# An antibody Fv against a Flavobacteriales thioredoxin

The target was thiol reductase thioredoxin from Flavobacteriales: MIELKEDNLGEVLSKTDKVLVQYGAGWCGNCRIMKPKFKKFAAENPNASFYYVDAEKLPKSRQYADVSNLPTFAAFEKGKIIGQVQTNKLQVLKDFVDEVASN

The starting Fv, with each chain numbered sequentially: VH: QVQLPESGPRLVKPSETLSLTCSVSGEDDSMNNDYWTWIRQHPGKGLEWIGNINPKGTINYSPSLKTRLTISIDTSKNQFYLRLNSATAADTAVYYCARGNFMVLRFKPLMTGMDVWGQGTTVTVSS VL: DIVMTQSPLSLPVTPGEPASISCRSSQSLVESRGRNLLDWYLQKPGQSPQLLIYLLRRRKSGVPDRFSGSGSGTYFTLKISRVEAEDVGVYYCMQSVGRSATFGQGTKVEIK

Every structure and every effect on binding described here was predicted by computer, and none was measured.

## The heavy chain's first loop

We begin with heavy D29I. In CDR-H1, the aspartate hydrogen-bonded to the target's Thr87 and the backbone of Asn88, and lay against Lys89 in a salt bridge. The mutation was predicted to be very harmful, and the variant could not be placed reliably on the target. Isoleucine has neither a charge nor a polar tip, so it probably left this target loop without an important partner.

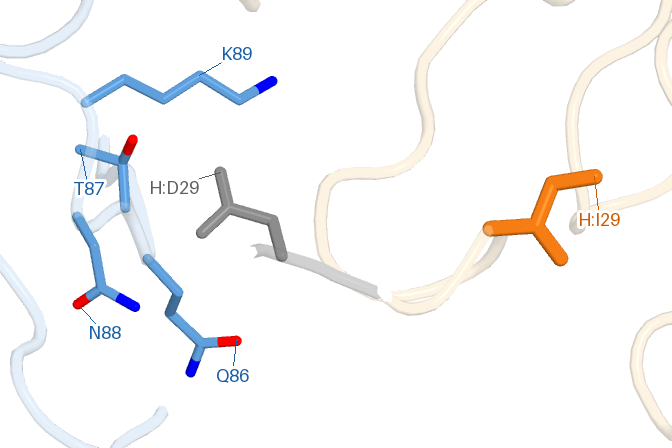
Heavy D29I laid onto the earlier design's pose near Gln86, Thr87, Asn88 and Lys89, with the old side chain gray, the new one orange and target residues blue. Throughout, dashed lines are the polar contacts of just the one model drawn; a bond that most other predictions lack is treated as absent in the text.

Further along the same loop came heavy N33E, at an asparagine that only grazed the target's Gln86. By the score, the variant was level with the incumbent, still the starting design. Glutamate also just brushed Gln86, and its charge apparently found nothing to pair with.

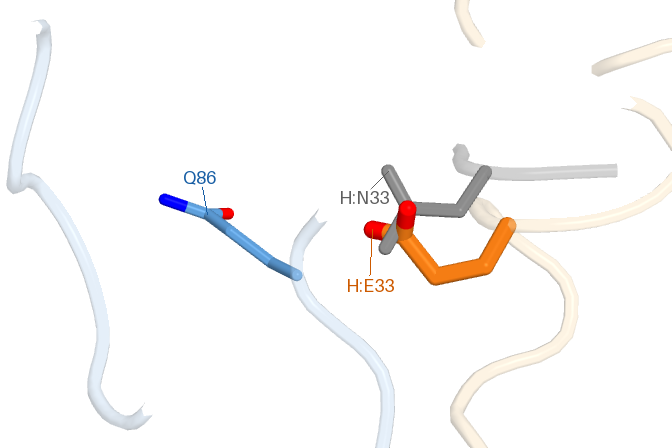
Heavy N33E beside the target's Gln86.

## Facing the target's C-terminal helix

Heavy L110F replaced a CDR-H3 leucine that rested against the target's Glu99. This variant was far inferior by the score and yielded no trustworthy model of the complex. A rigid ring may have been too bulky here, or may have altered the loop's shape, though we had no contacts to check.

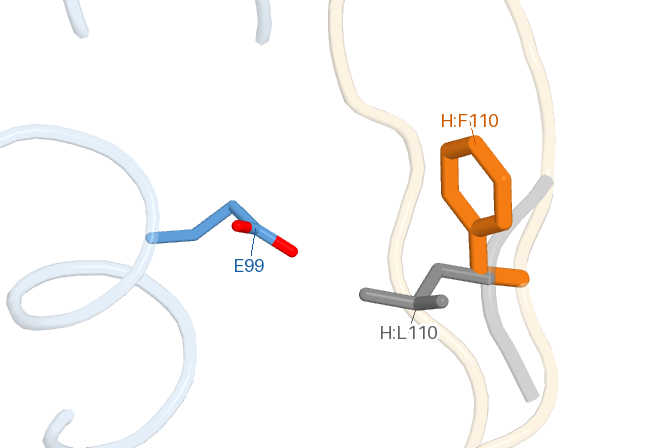
Heavy L110F near the target's Glu99.

Now look at light R58D, in CDR-L2. The arginine formed salt bridges with the target's Asp95 and Glu99 and leaned on the latter. Reversing the charge was predicted to be severely harmful, and the position of the Fv became uncertain. The likely reason was repulsion, since Asp95, Asp98 and Glu99 made this face of the target's helix strongly acidic.

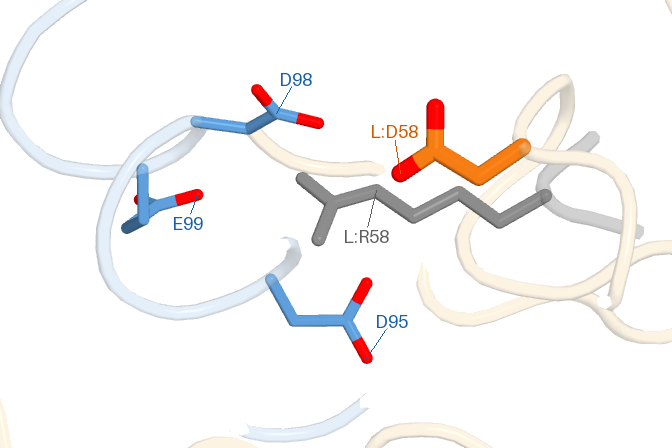
Light R58D facing the target's Asp95, Asp98 and Glu99.

Back in CDR-H3, heavy M103F changed a methionine that lay on the target's Asp95 and Phe96. The variant proved superior by the score and became the incumbent. Phenylalanine kept both contacts and added Val85 and Glu99, spanning the space between the target's helix and the neighboring strand. Its broad, nonpolar ring probably filled this partly hydrophobic groove better than a slender methionine did.

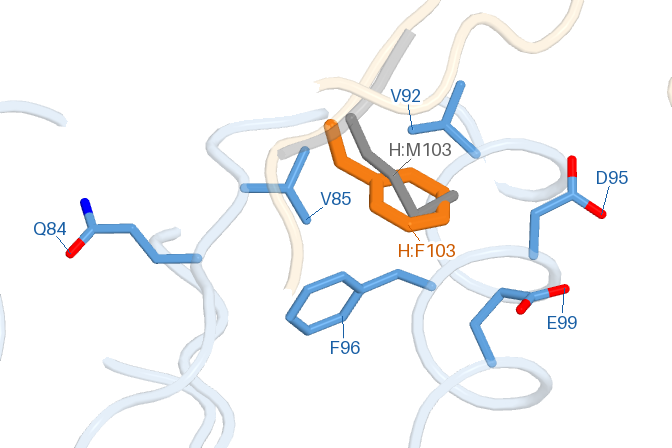
Heavy M103F among the target's Gln84, Val85, Val92, Asp95, Phe96 and Glu99.

With heavy Phe103 in place, we come to heavy N101D. This CDR-H3 asparagine hydrogen-bonded to the target's Lys89 and touched Val92. The mutation was predicted to be harmful. Aspartate packed against both residues and formed a salt bridge with Lys89, which might sound like a good trade. But that lysine already had acidic partners in CDR-H1, and holding a charge against a valine may have cost more than the bridge returned.

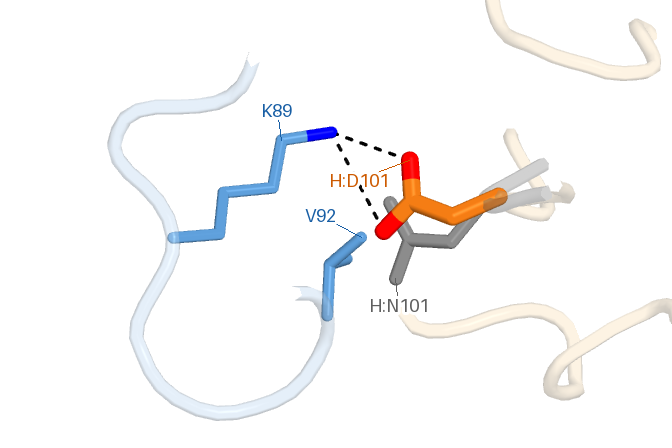
Heavy N101D with the target's Lys89 and Val92.

## In and around CDR-H3

Light R33Y altered a CDR-L1 arginine that made no lasting contact with the target. The result was inferior to the incumbent by the score. Tyrosine made no lasting contact either. Elsewhere, heavy Thr112 settled against the target's Asp95, while heavy Asn101 lost its hydrogen bond to Lys89. Any effect was presumably indirect, and the contacts did not clearly explain it.

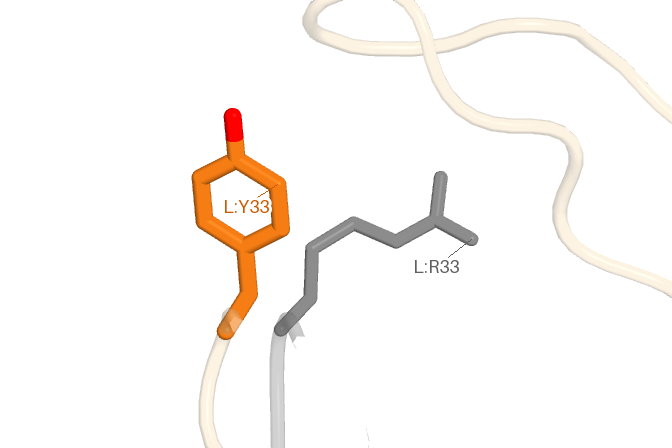
Light R33Y, with no target residue close enough to be drawn.

Heavy T112D concerned a CDR-H3 threonine at the very edge of contact with the target's Asp95. The prediction was that it would be harmful. The new aspartate pressed against Asp95, bringing two negative charges together, and their repulsion was the most plausible cause.

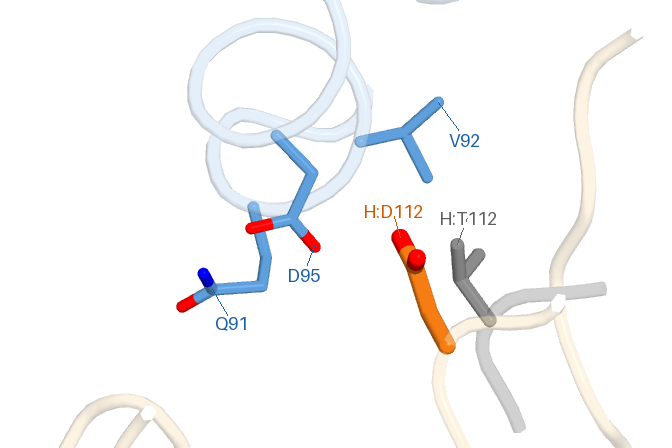
Heavy T112D near the target's Gln91, Val92 and Asp95.

The next variant combined heavy V104T/T112L with light R33Y. Heavy Val104 had skimmed the target's Ile82, Gly83, Gln84 and Phe96, heavy Thr112 had skimmed Asp95, and light Arg33 had no stable partner. Together the mutations were predicted to be helpful, and all three entered the incumbent.

Heavy Thr104 made a backbone-to-backbone hydrogen bond with the target's Gln84, and heavy Leu112 packed on Val92 and Asp95. Light Tyr33 still stood clear. Heavy Glu27 and Asp29 regained their salt bridges to the target's Lys89, and heavy Asn101 traded its hydrogen bond to that lysine for packing. Heavy Leu105, meanwhile, eased away from the target's Ile82 and Glu99. Backbone pairing and nonpolar contact were both plausible gains, but no single mutation could be credited, and light R33Y alone had been predicted to be harmful.

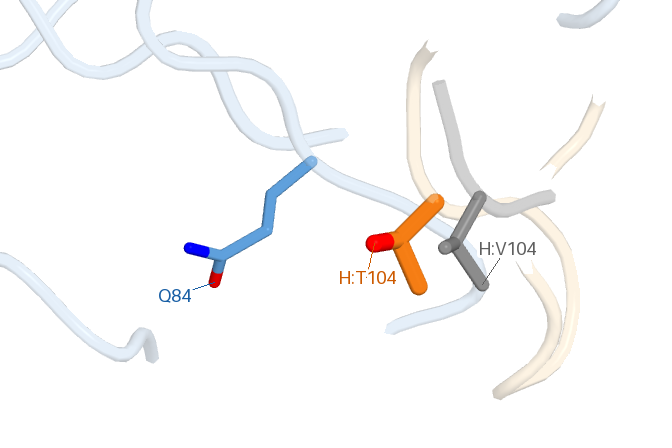
Heavy V104T beside the target's Gln84.

## Around the target's Gln86 and Lys89

Heavy N33D was tried on this new incumbent, where the asparagine lay against the target's Gln86 and hydrogen-bonded to its backbone. The mutation was predicted to be harmless but no help, and it was not kept. Aspartate retained the packing and lost the hydrogen bond. Taken with the earlier glutamate, this suggested a tolerant position where negative charge earned nothing.

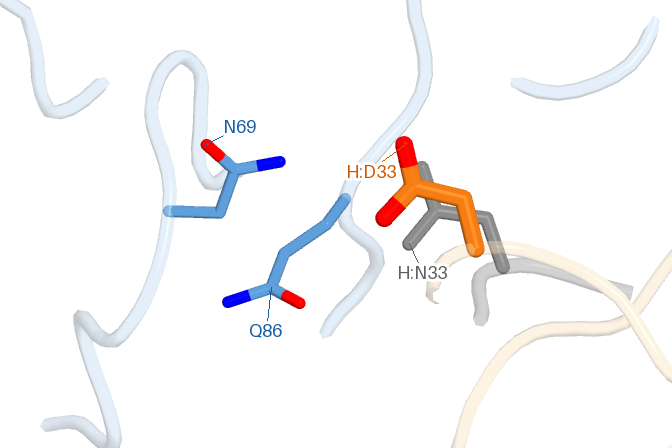
Heavy N33D near the target's Asn69 and Gln86.

Then heavy N101D came up again. This time the asparagine packed on the target's Lys89 and Val92 without a hydrogen bond. The score could not separate the variant from the incumbent, which stayed. Aspartate again kept both residues close and formed a salt bridge to Lys89. Perhaps it cost less now because there was no hydrogen bond to give up. In neither setting did the extra bridge bring a predicted gain.

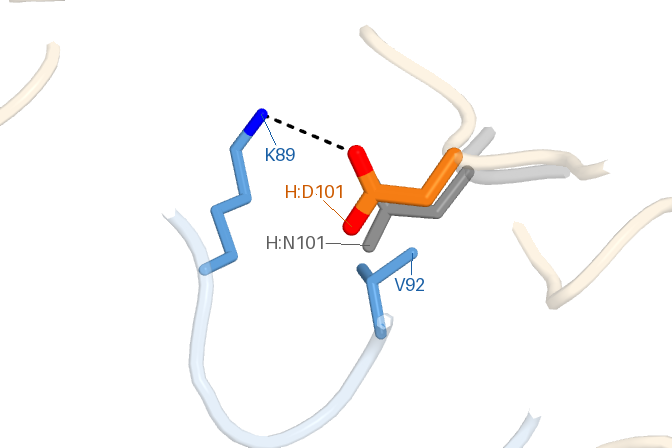
Heavy N101D, in the background carrying heavy Thr104 and Leu112, with the target's Lys89 and Val92.

## Along the CDR-H3 loop

Heavy L110M changed a leucine that by now only brushed the target's Glu99. It was predicted to be harmless, with no advantage, so leucine remained. Methionine made no persistent target contact, although heavy Leu105 returned to the target's Ile82. Compare the phenylalanine tried earlier: this position seemed to accept a flexible chain far more readily than a ring, and direct contact seemed to matter little.

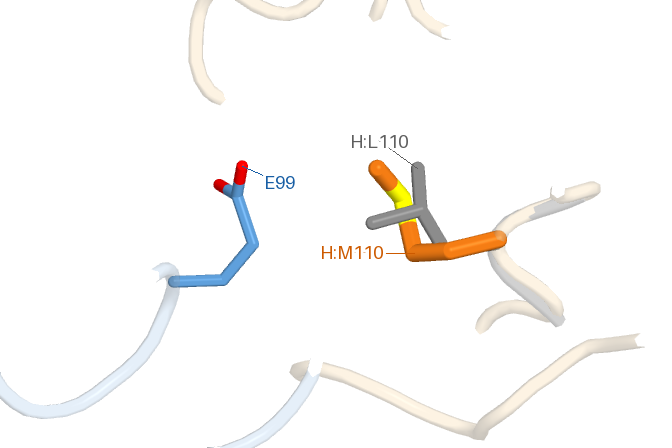
Heavy L110M near the target's Glu99.

In heavy L112F, the outgoing leucine sat against the target's Val92 and Asp95. By the score, this variant was inferior. Phenylalanine lost Val92 and scarcely reached Asp95. Heavy Asn33 shifted its hydrogen bond from the target's Gln86 backbone to Asn69, while heavy Glu27 lost its salt bridge to Lys89 and heavy Asn101 its packing there. The ring probably fitted the helix surface poorly and nudged the surrounding interface.

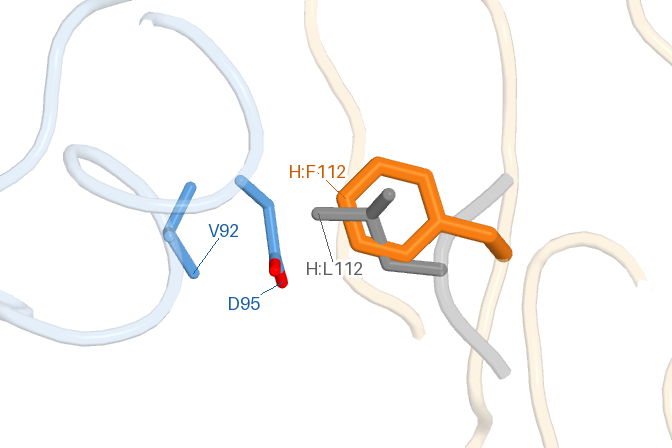
Heavy L112F by the target's Val92 and Asp95.

Heavy L105P replaced a leucine that made only glancing contact with the target's Ile82, Gly83 and Val100. The variant came out far inferior by the score. Proline grazed Ile82 and Glu99, but next door heavy Thr104 lost its backbone hydrogen bond to the target's Gln84. Light Arg58 also stopped packing on Glu99. A restored hydrogen bond from heavy Asn101 to Lys89, and packing of heavy Leu110 on Glu99, evidently did not compensate. Proline restricts the backbone and lacks an amide hydrogen, so it likely distorted the stretch that paired with the target's strand.

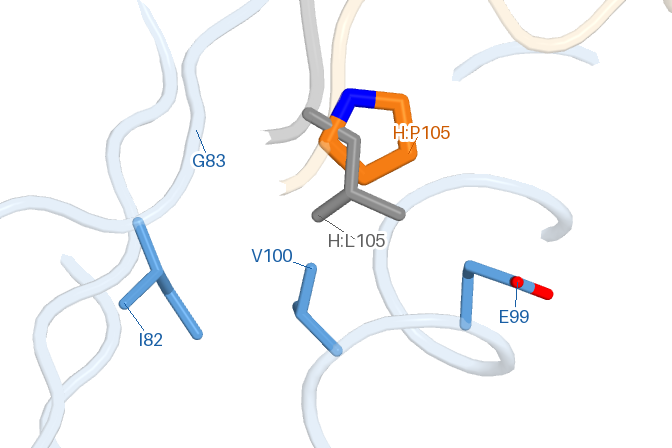
Heavy L105P near the target's Ile82, Gly83, Glu99 and Val100.

## The acidic patch and the strand edge

We return to CDR-L2 with light R58K. The arginine now formed salt bridges with the target's Asp95, Asp98 and Glu99, and packed on Asp95 and Glu99. The mutation was predicted to be helpful and was carried forward. Lysine bridged only Asp95 and Asp98, so the contacts alone did not explain the gain. It preserved the positive charge that aspartate had reversed, and its smaller tip may have fitted more comfortably.

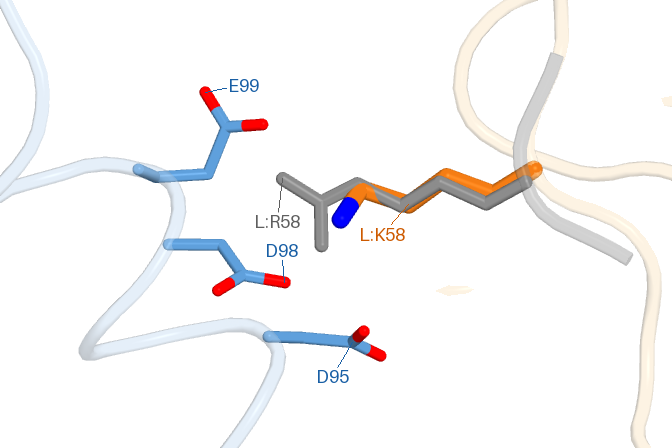
Light R58K facing the target's Asp95, Asp98 and Glu99.

Another variant joined heavy N101W to light Y54E/K58H. Heavy Asn101 had packed on the target's Lys89 and Val92. Light Tyr54, a framework residue, had lain against Asp95 and hydrogen-bonded to it, and light Lys58 had bridged Asp95 and Asp98. The combination was predicted to be very harmful, leaving no credible binding arrangement. Tryptophan may have crowded the interface, glutamate may have repelled the target's Asp95, and a mostly neutral histidine would have replaced lysine poorly. Their separate effects could not be untangled.

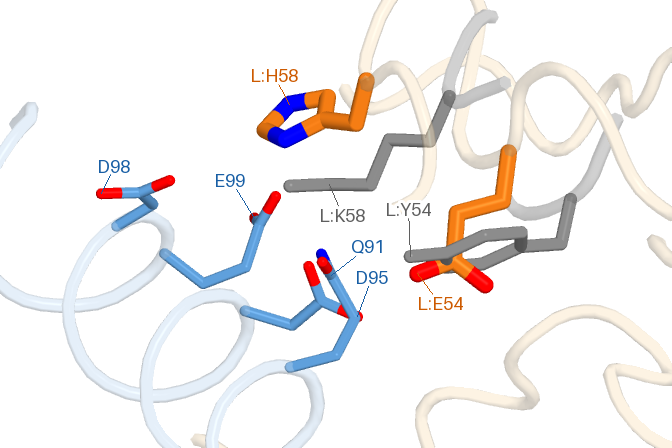
Light K58H/Y54E near the target's Gln91, Asp95, Asp98 and Glu99.

Heavy R106Q changed a CDR-H3 arginine that formed a salt bridge with the target's Glu77, packed on Ile82 and hydrogen-bonded to it backbone to backbone. This variant was superior by the score and replaced the incumbent. Glutamine kept only the backbone bond, while neighboring heavy Phe107 came to rest on the target's Ile81. An exposed salt bridge is often worth little in water, and the shorter, neutral side chain may have let the loop settle into that hydrophobic contact.

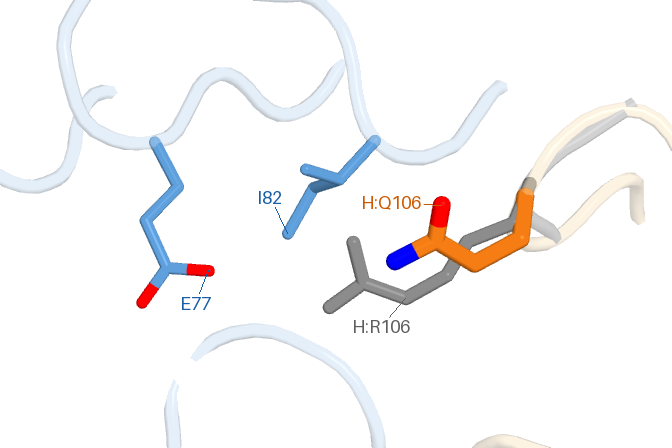
Heavy R106Q near the target's Glu77 and Ile82.

## What the target wanted from a binder

That variant was the best overall, carrying heavy M103F/V104T/R106Q/T112L and light R33Y/R58K. It was far superior to the start by the score, and its interface was predicted with confidence.

Its sequence was: VH: QVQLPESGPRLVKPSETLSLTCSVSGEDDSMNNDYWTWIRQHPGKGLEWIGNINPKGTINYSPSLKTRLTISIDTSKNQFYLRLNSATAADTAVYYCARGNFFTLQFKPLMLGMDVWGQGTTVTVSS VL: DIVMTQSPLSLPVTPGEPASISCRSSQSLVESYGRNLLDWYLQKPGQSPQLLIYLLRKRKSGVPDRFSGSGSGTYFTLKISRVEAEDVGVYYCMQSVGRSATFGQGTKVEIK

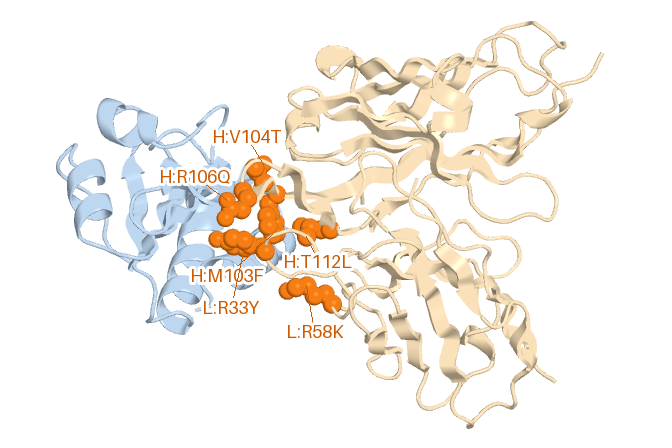
The whole final complex, with the target pale blue, the binder pale orange and the side chains that differ from the start as orange spheres.

So what did the predictions favor? At the target's Lys89 loop, they favored an acidic CDR-H1, with heavy Glu27, Asp29 and Asp34 forming salt bridges and Asp29 also bonding to the target's Asn88 backbone. A neutral asparagine sufficed at heavy 101.

In the groove by the target's Val85 and Phe96, they favored an aromatic ring at heavy 103, with a medium-sized aliphatic residue at heavy 112 against Val92. Along the target's strand, they favored backbone pairing from heavy 104 and 106 to Gln84 and Ile82, with neutral glutamine at heavy 106 and heavy Phe107 resting on Ile81.

Across the target's Asp95, Asp98 and Glu99, the favored design offered positive charges and hydrogen-bond donors from light Arg35, Tyr54 and Lys58, with lysine preferred to arginine at light 58.

The predictions argued against acids facing that patch, phenylalanine at heavy 110 or 112, proline at heavy 105, and a hydrophobic replacement for heavy Asp29. They also warned against simply counting salt bridges: adding one at heavy 101 never helped the score, while the mutations at light 58 and heavy 106 that improved it each gave one up.